An antibody Fv against a 4Fe-4S Mo/W bis-MGD-type domain

The starting design is an antibody Fv that sits across a surface of loops and short stretches of strand. Its target is a 4Fe-4S Mo/W bis-MGD-type domain-containing protein from the Terrabacteria group, possibly a single domain of it. All structures and outcomes here are model predictions, and experiments might show something different.

Target sequence: MKKFTCIVCPVSCNLSVEEKDGEITVSGNQCKRGLNFGINEYSHPVRILTTTLKTVNGSIRRVPVISTGEVPKDKLKAIVKELYKVSVPCPIKRGDVIVKNINNTGVDIIATRTIS

Starting design: VH: QVQLQESGPGLVKPSETLSLTCTVSGFSVSDGWWHWVRQAPGKGLEWLGVIILLDLPFYNTPFTSRLTISVDTSKNQFSLKLSSVTAADTAVYYCARGGGTAMDHWGQGTLVTVSS VL: EIVLTQSPDFQSVTPKEKVTITCRASQSVYGSLHWYQQKPDQSPKLLIKHVSTLMSGIPSRFSGSGSGTDFTLTINSLEAEDAATYYCQQSSGILRTFGQGTKLEIK

Here is the predicted structure of the unmutated complex.
């Protein structure tokens, strides 16, 4: 059995994942996206982080972001907590670095959309 | 089993556009980080760029004005176009898949010669 | 740009000997350092991910260590099939870079 922190929404569910007879089961998820996240984390214990962050003075209230590399599982909860404190001043361009070296991982968080 | 295969013309005239396609099988081009890397004869590996999320490319600094990487989801392919080529662009070109960190799957490589 | 400098550029080695290859980064890459093997006329092959994680199917004679800016690939008992060029590669930002390579030949 392996445990993961779900990162697909601000709830940050604590997931339990196990494999029995070739089937992967996930518990602790509050939604279907959390179920799919748990299955992927068991098979691939690192993932690209994607989420949305709040904007300031933007034409759209949230900006989608992505990590520049795969984030280690044991840092995911701390990274998500740190990211949801961030407010992104607009305008911001696609590819701009929002957070550099998040949680000392060597991974940056970048905007995936231009928001004016 | 993930497999990548480069295809395209092996000979390109100076000042023209080098165009290559990587066909992906065993995995969806929608999931992953899709890289192009080249190696001039007798030289080391040179990272050219990556495309993520189907439409967000990042290019190595010397290639920013000449390089285009794109995805065709209907064919499960991604492509490279390098404009205004010279003899210095003669190399073996590799496509590769990663998860944002290491490149864990590579094509076999294809030699492109830039010559009159 | 993060420059990776490997040492040595070239080494001729005797089978069964221990080999070490170093990779130095111009700034910290934390744990985002990987090693590849490339045999003549072949594609690069990922050996070691995140400094020390040995990829499936790679012989246990290969190991990696280091942190921050200084990293080492070790082959504990060299086999003839290990004659190849070895590259380090960093993924600390969106712009990847490779070391210049270390060529190993068998005496």

Numbering is sequential along each chain. HC and LC mark the antibody's heavy and light chains, and numbered residues without either label belong to the target.

HC Ile52, HC Leu53, HC Leu56 and HC Phe58 cover a patch formed by Ile66, Arg94, Gly95, Ile110 and Thr112, while HC Asp55 pairs with Arg94. Both chains meet at Thr68, and LC Tyr30 lies along Asn101, Thr105 and Gly106. Each step is compared with the working design, the best variant so far.

The first step puts phenylalanine in place of LC Ser92, which hydrogen-bonds to the Gly106 backbone. The variant ranks lower and is set aside. Its placement is too uncertain for contacts to explain the result, although phenylalanine has no hydroxyl to keep that bond.

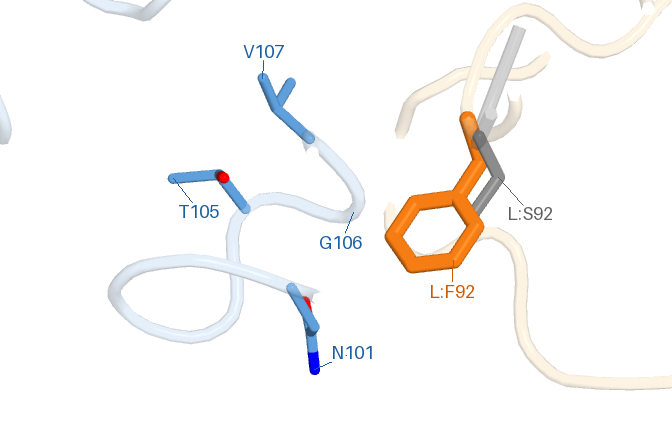
Phenylalanine (orange) in place of LC Ser92 (gray), laid onto the earlier pose, with target residues Asn101, Thr105, Gly106 and Val107 in blue. In every panel, a dashed line is a polar contact in that particular model; the discussion ignores those that don't recur across predictions.

Next comes leucine in place of HC Gly99, which only grazes Ile48, Gly69 and Glu70. This ranks far higher and becomes the working design. The leucine itself makes little contact, but LC Gly93 gains a backbone hydrogen bond with Gly106 and LC His50 meets Val46. HC Leu56 trades Thr112 for Gly95, and HC Ile52 leaves Ile66. The benefit is probably indirect, perhaps because replacing a flexible glycine steadies the loop.

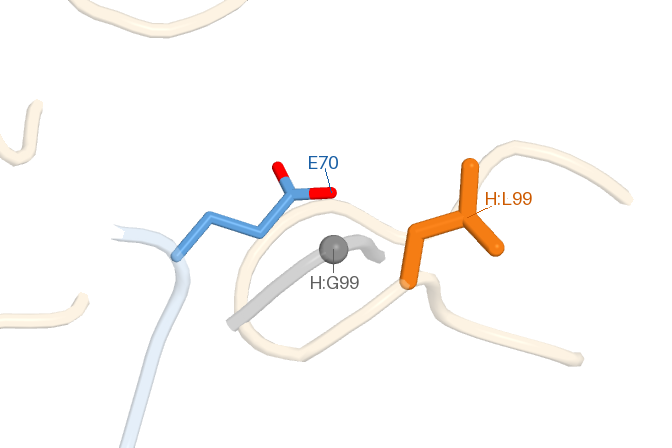
Leucine in place of HC Gly99, with Glu70.

Lysine then goes in place of HC Leu53, which rests against Thr112. The result ranks lower. The lysine merely brushes Thr50, the antibody shifts, and HC Asp55 loses its salt bridge to Arg94. A charged, flexible side chain seems a poor substitute for compact nonpolar packing here.

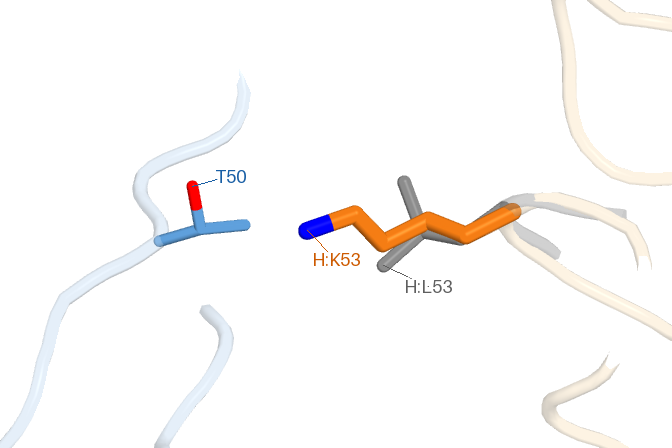
Lysine in place of HC Leu53, with Thr50.

HC Phe58 lies against Gly95 and Ile110. With arginine in its place, the design ranks far lower. Arginine hydrogen-bonds to the Gly95 backbone but gives up Ile110. In the altered pose the light chain gains bonds to Glu70 while losing bonds to Asn101 and Gly106. The new polar contacts apparently cannot replace a flat ring over a hydrophobic patch.

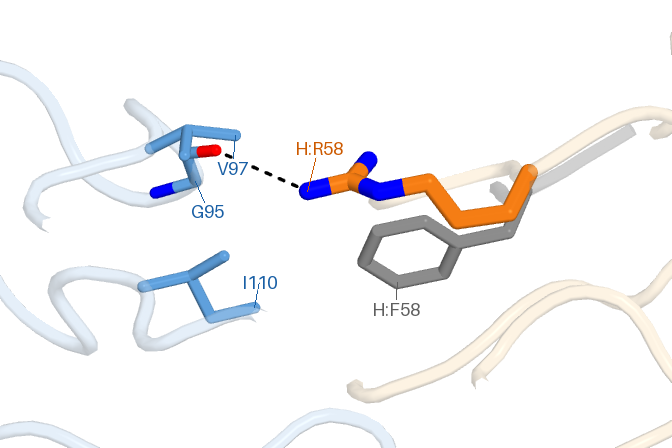
Arginine in place of HC Phe58, with Gly95, Val97 and Ile110.

Alanine in place of HC Asp55, the salt-bridge partner of Arg94, ranks lower. Alanine finds no lasting contact, and as the antibody moves, HC Leu53 leaves Thr112 and LC Tyr30 loses its bond to Asn101. The charge pair probably helps hold the wider interface in register.

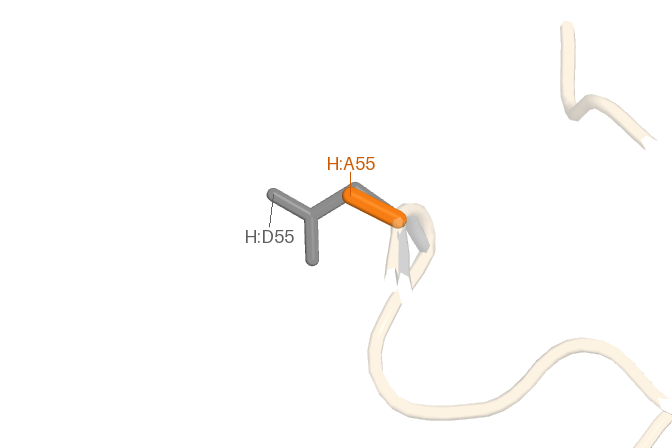
Alanine in place of HC Asp55, with no target residue near enough to draw.

The next step puts glutamine in place of LC Ser92, still bonded to the Gly106 backbone. It ranks lower. Glutamine touches Gly106 without making the hydrogen bond, and LC Arg96 loses its bond to the Thr68 backbone. Polarity alone seems insufficient, and serine's short reach may be what fits.

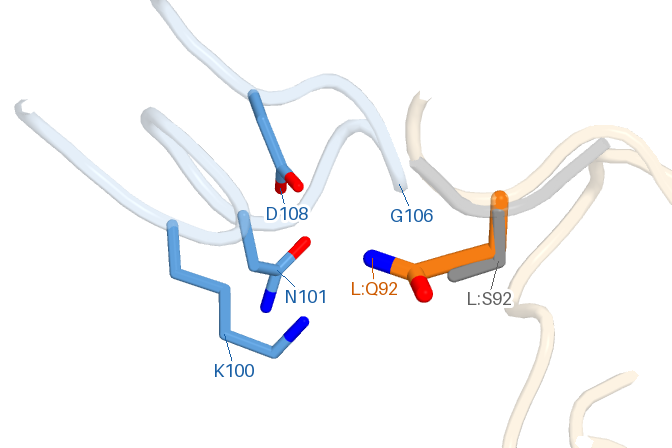
Glutamine in place of LC Ser92, with Lys100, Asn101, Gly106 and Asp108.

Serine is then tried in place of HC Thr101, which in the working design rests on Gly69. The variant ranks higher, and the substitution is carried forward. Serine hydrogen-bonds to the Glu70 backbone, and the backbone of LC Gly93 gains a bond to Thr68. Removing the methyl group plausibly lets the hydroxyl turn toward the target's main chain.

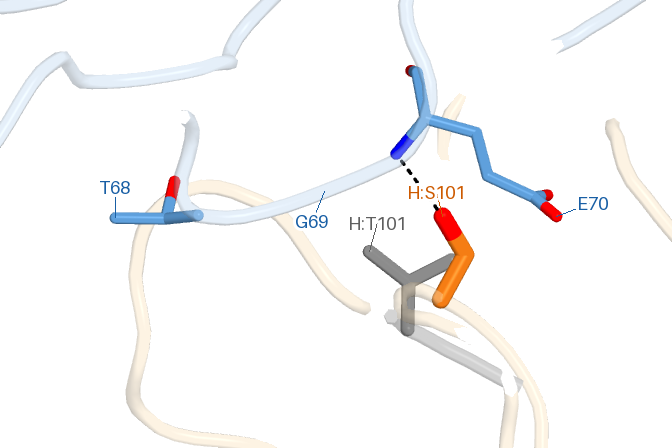
Serine in place of HC Thr101, with Thr68, Gly69 and Glu70.

HC Leu56 nestles against Arg94 and Gly95. Tyrosine in its place ranks far lower. The ring settles on Thr112, HC Leu53 loses its own contact there, and the shifted pose lacks the salt bridge from HC Asp55. The larger side chain appears to displace its neighbours from their partners.

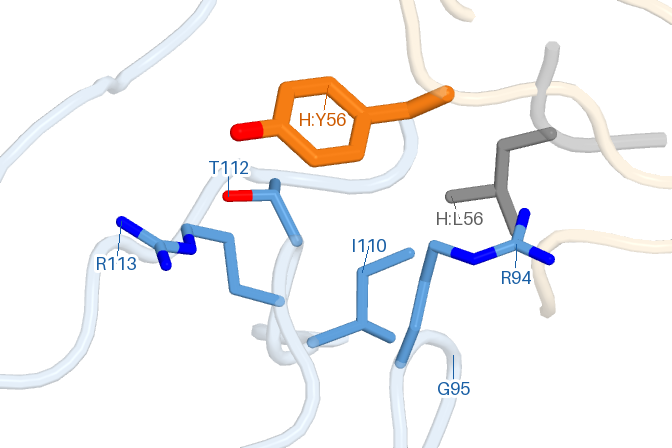
Tyrosine in place of HC Leu56, with Arg94, Gly95, Ile110 and Thr112.

Another step puts glutamine in place of HC Phe58, the ring covering Gly95 and Ile110. The design ranks far lower. Only a faint contact with Gly95 remains. Taken with the arginine result, this suggests that the patch needs a broad nonpolar surface, which neither polar side chain supplies.

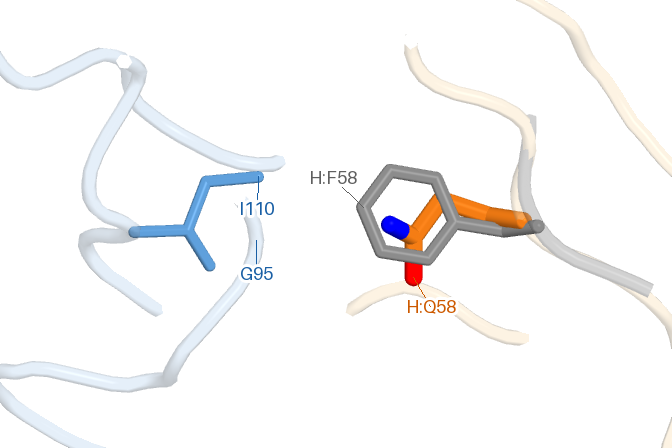
Glutamine in place of HC Phe58, with Gly95 and Ile110.

With histidine in place of LC Ser92, the hydrogen-bond partner of Gly106, the variant ranks far lower. Histidine bonds to the backbones of Glu70 and Thr105 and lies against Thr105 and Val107. However, the antibody moves, LC Tyr30 parts from Asn101, and HC Ser101 loses its bond to Glu70. All three replacements here are larger than serine, so limited room is a likely common cause.

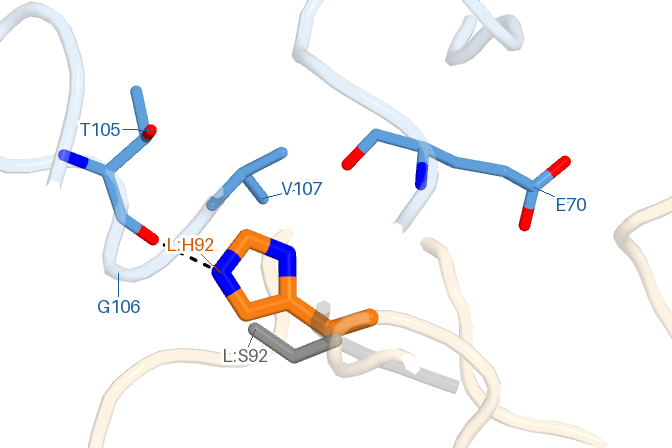
Histidine in place of LC Ser92, with Glu70, Thr105, Gly106 and Val107.

The neighbouring LC Ser91 only skims Gly106. Leucine in its place ranks about level and is not adopted. It lightly touches Thr68, Gly69, Gly106 and Val107. Meanwhile LC Tyr30 loses Asn101, and HC Ser101 bonds to Glu70 through its backbone instead of its side chain. Gains and losses may cancel.

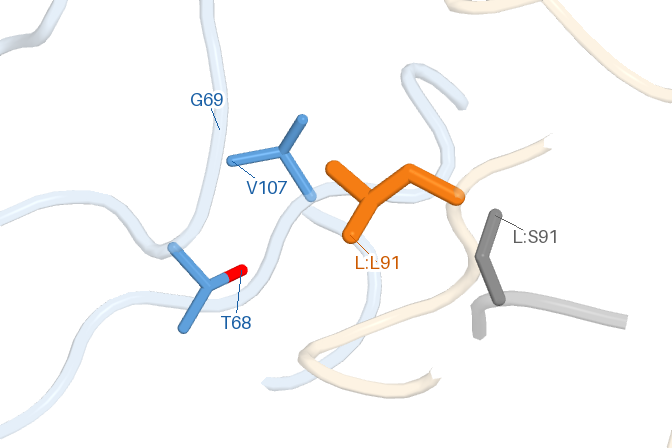
Leucine in place of LC Ser91, with Thr68, Gly69 and Val107.

Aspartate goes in place of HC Gly100, which has glancing contact with Ile48, Thr68 and Gly69. This ranks far lower. The aspartate just reaches Glu70, and the rearranged interface loses HC Phe58's contact with Ile110 and hydrogen bonds from HC Ser101 and LC Tyr30. Added bulk, repulsion from Glu70 or lost backbone freedom could each be responsible.

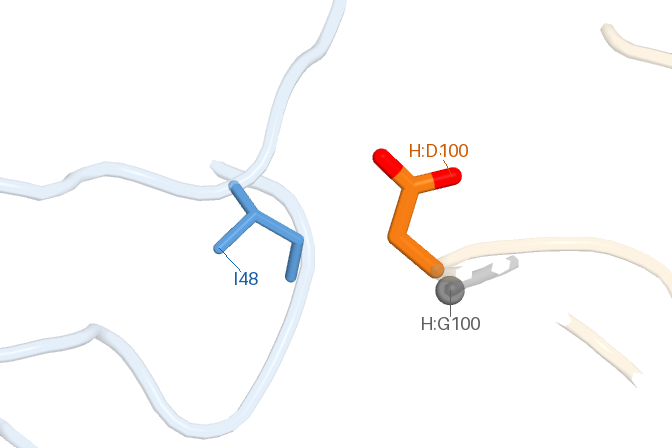
Aspartate in place of HC Gly100, with Ile48.

The following step puts tryptophan in place of HC Asp55, which pairs with Arg94. The variant ranks far lower. The indole scarcely meets Thr112, and in the shifted pose HC Leu53 leaves Thr112 and HC Leu56 leaves Gly95. As with alanine, loss of the charge pair is the likely cause, perhaps compounded by bulk.

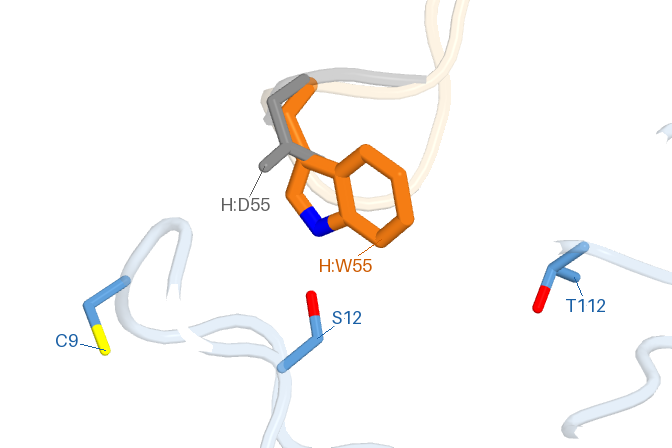
Tryptophan in place of HC Asp55, with Cys9, Ser12 and Thr112.

LC Ser32 only just reaches Thr105. Glutamine in its place ranks higher and joins the working design. It hydrogen-bonds to the backbones of Glu70 and Thr105 and lies against Gly106 and Val107. Histidine at LC position 92 bonds to the same two residues at the expense of other contacts, whereas glutamine seems to span an available gap and leave the rest intact.

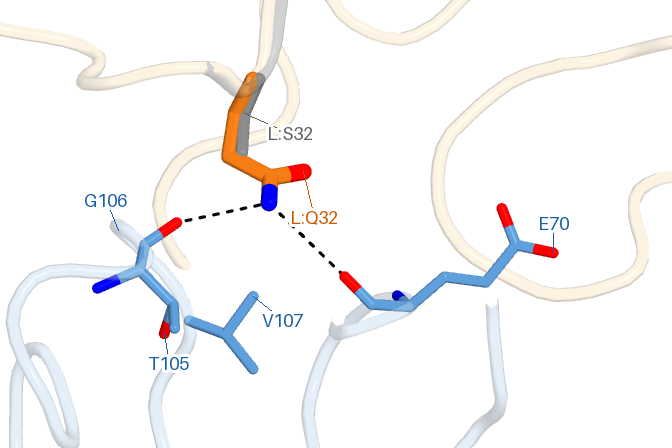
Glutamine in place of LC Ser32, with Glu70, Thr105, Gly106 and Val107.

Isoleucine in place of HC Leu99, which brushes Ile48 and Glu70, leaves the ranking essentially unchanged, so leucine stays. Isoleucine makes the same faint contacts. Exact branching seems unimportant, consistent with a role in shaping the loop.

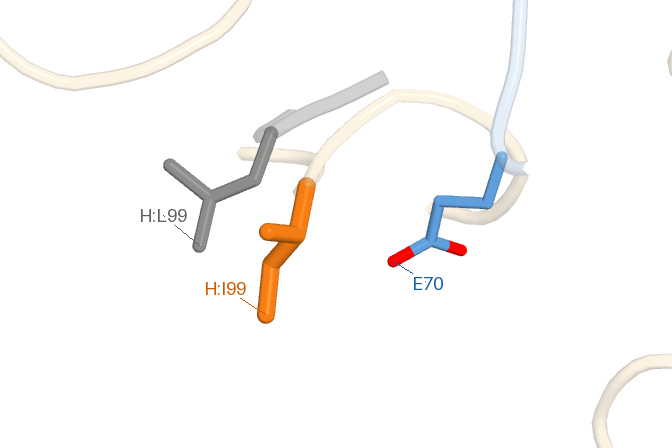
Isoleucine in place of HC Leu99, with Glu70.

Histidine is tried in place of LC Lys49, a framework residue that forms a salt bridge with Glu70. The variant ranks about the same, and lysine is retained. Histidine touches and hydrogen-bonds to His44, LC Thr53 meets Pro45, and HC Ser101 and LC His50 add contacts with Glu70. These may offset the loss of the salt bridge and of HC Phe58's contact with Gly95.

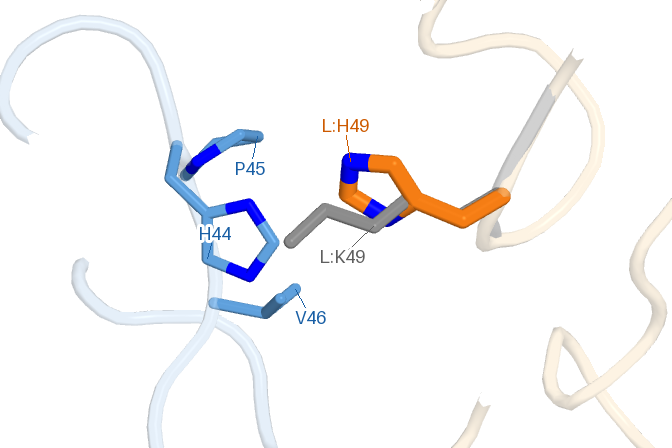
Histidine in place of LC Lys49, with His44, Pro45 and Val46.

The best design of the series carries leucine in place of HC Gly99, serine in place of HC Thr101 and glutamine in place of LC Ser32. It ranks far higher than the start, and its interface is predicted with confidence.

Final design: VH: QVQLQESGPGLVKPSETLSLTCTVSGFSVSDGWWHWVRQAPGKGLEWLGVIILLDLPFYNTPFTSRLTISVDTSKNQFSLKLSSVTAADTAVYYCARGLGSAMDHWGQGTLVTVSS VL: EIVLTQSPDFQSVTPKEKVTITCRASQSVYGQLHWYQQKPDQSPKLLIKHVSTLMSGIPSRFSGSGSGTDFTLTINSLEAEDAATYYCQQSSGILRTFGQGTKLEIK

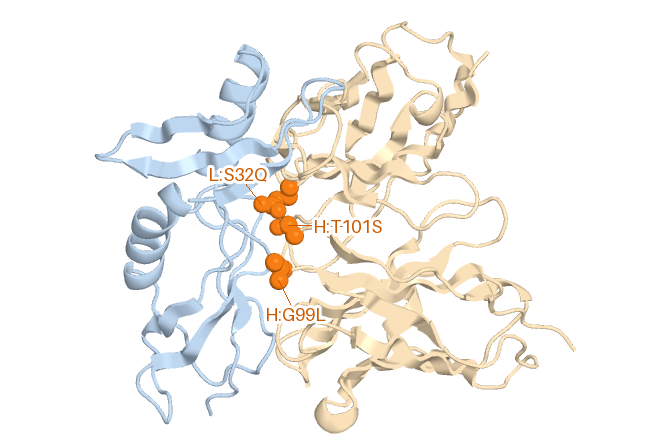
The whole final complex, with the target pale blue, the antibody pale orange and the side chains that differ from the start as orange spheres.

Against this target, the predictions favor a heavy chain that combines nonpolar packing with a charge pair: an aromatic HC Phe58 over Gly95 and Ile110, aliphatic HC Leu53 and HC Leu56 against Thr112 and Arg94, and an acidic HC Asp55 facing Arg94. In the third heavy-chain loop they favor leucine or isoleucine at position 99, followed by glycine.

The target loops around Glu70 and Gly106 offer exposed backbone, and predicted binding is best with hydrogen-bonding side chains of matching length: short at HC Ser101 and LC Ser92, longer at LC Gln32, with LC Tyr30 lying alongside at Asn101. LC positions 49 and 91 each tolerate the one alternative tried. The predictions disfavor polar replacements for HC Phe58, lysine at HC position 53, aspartate at HC position 100, removal of the acid facing Arg94, and extra bulk at HC position 56 or LC position 92, even when the larger residue makes new contacts of its own.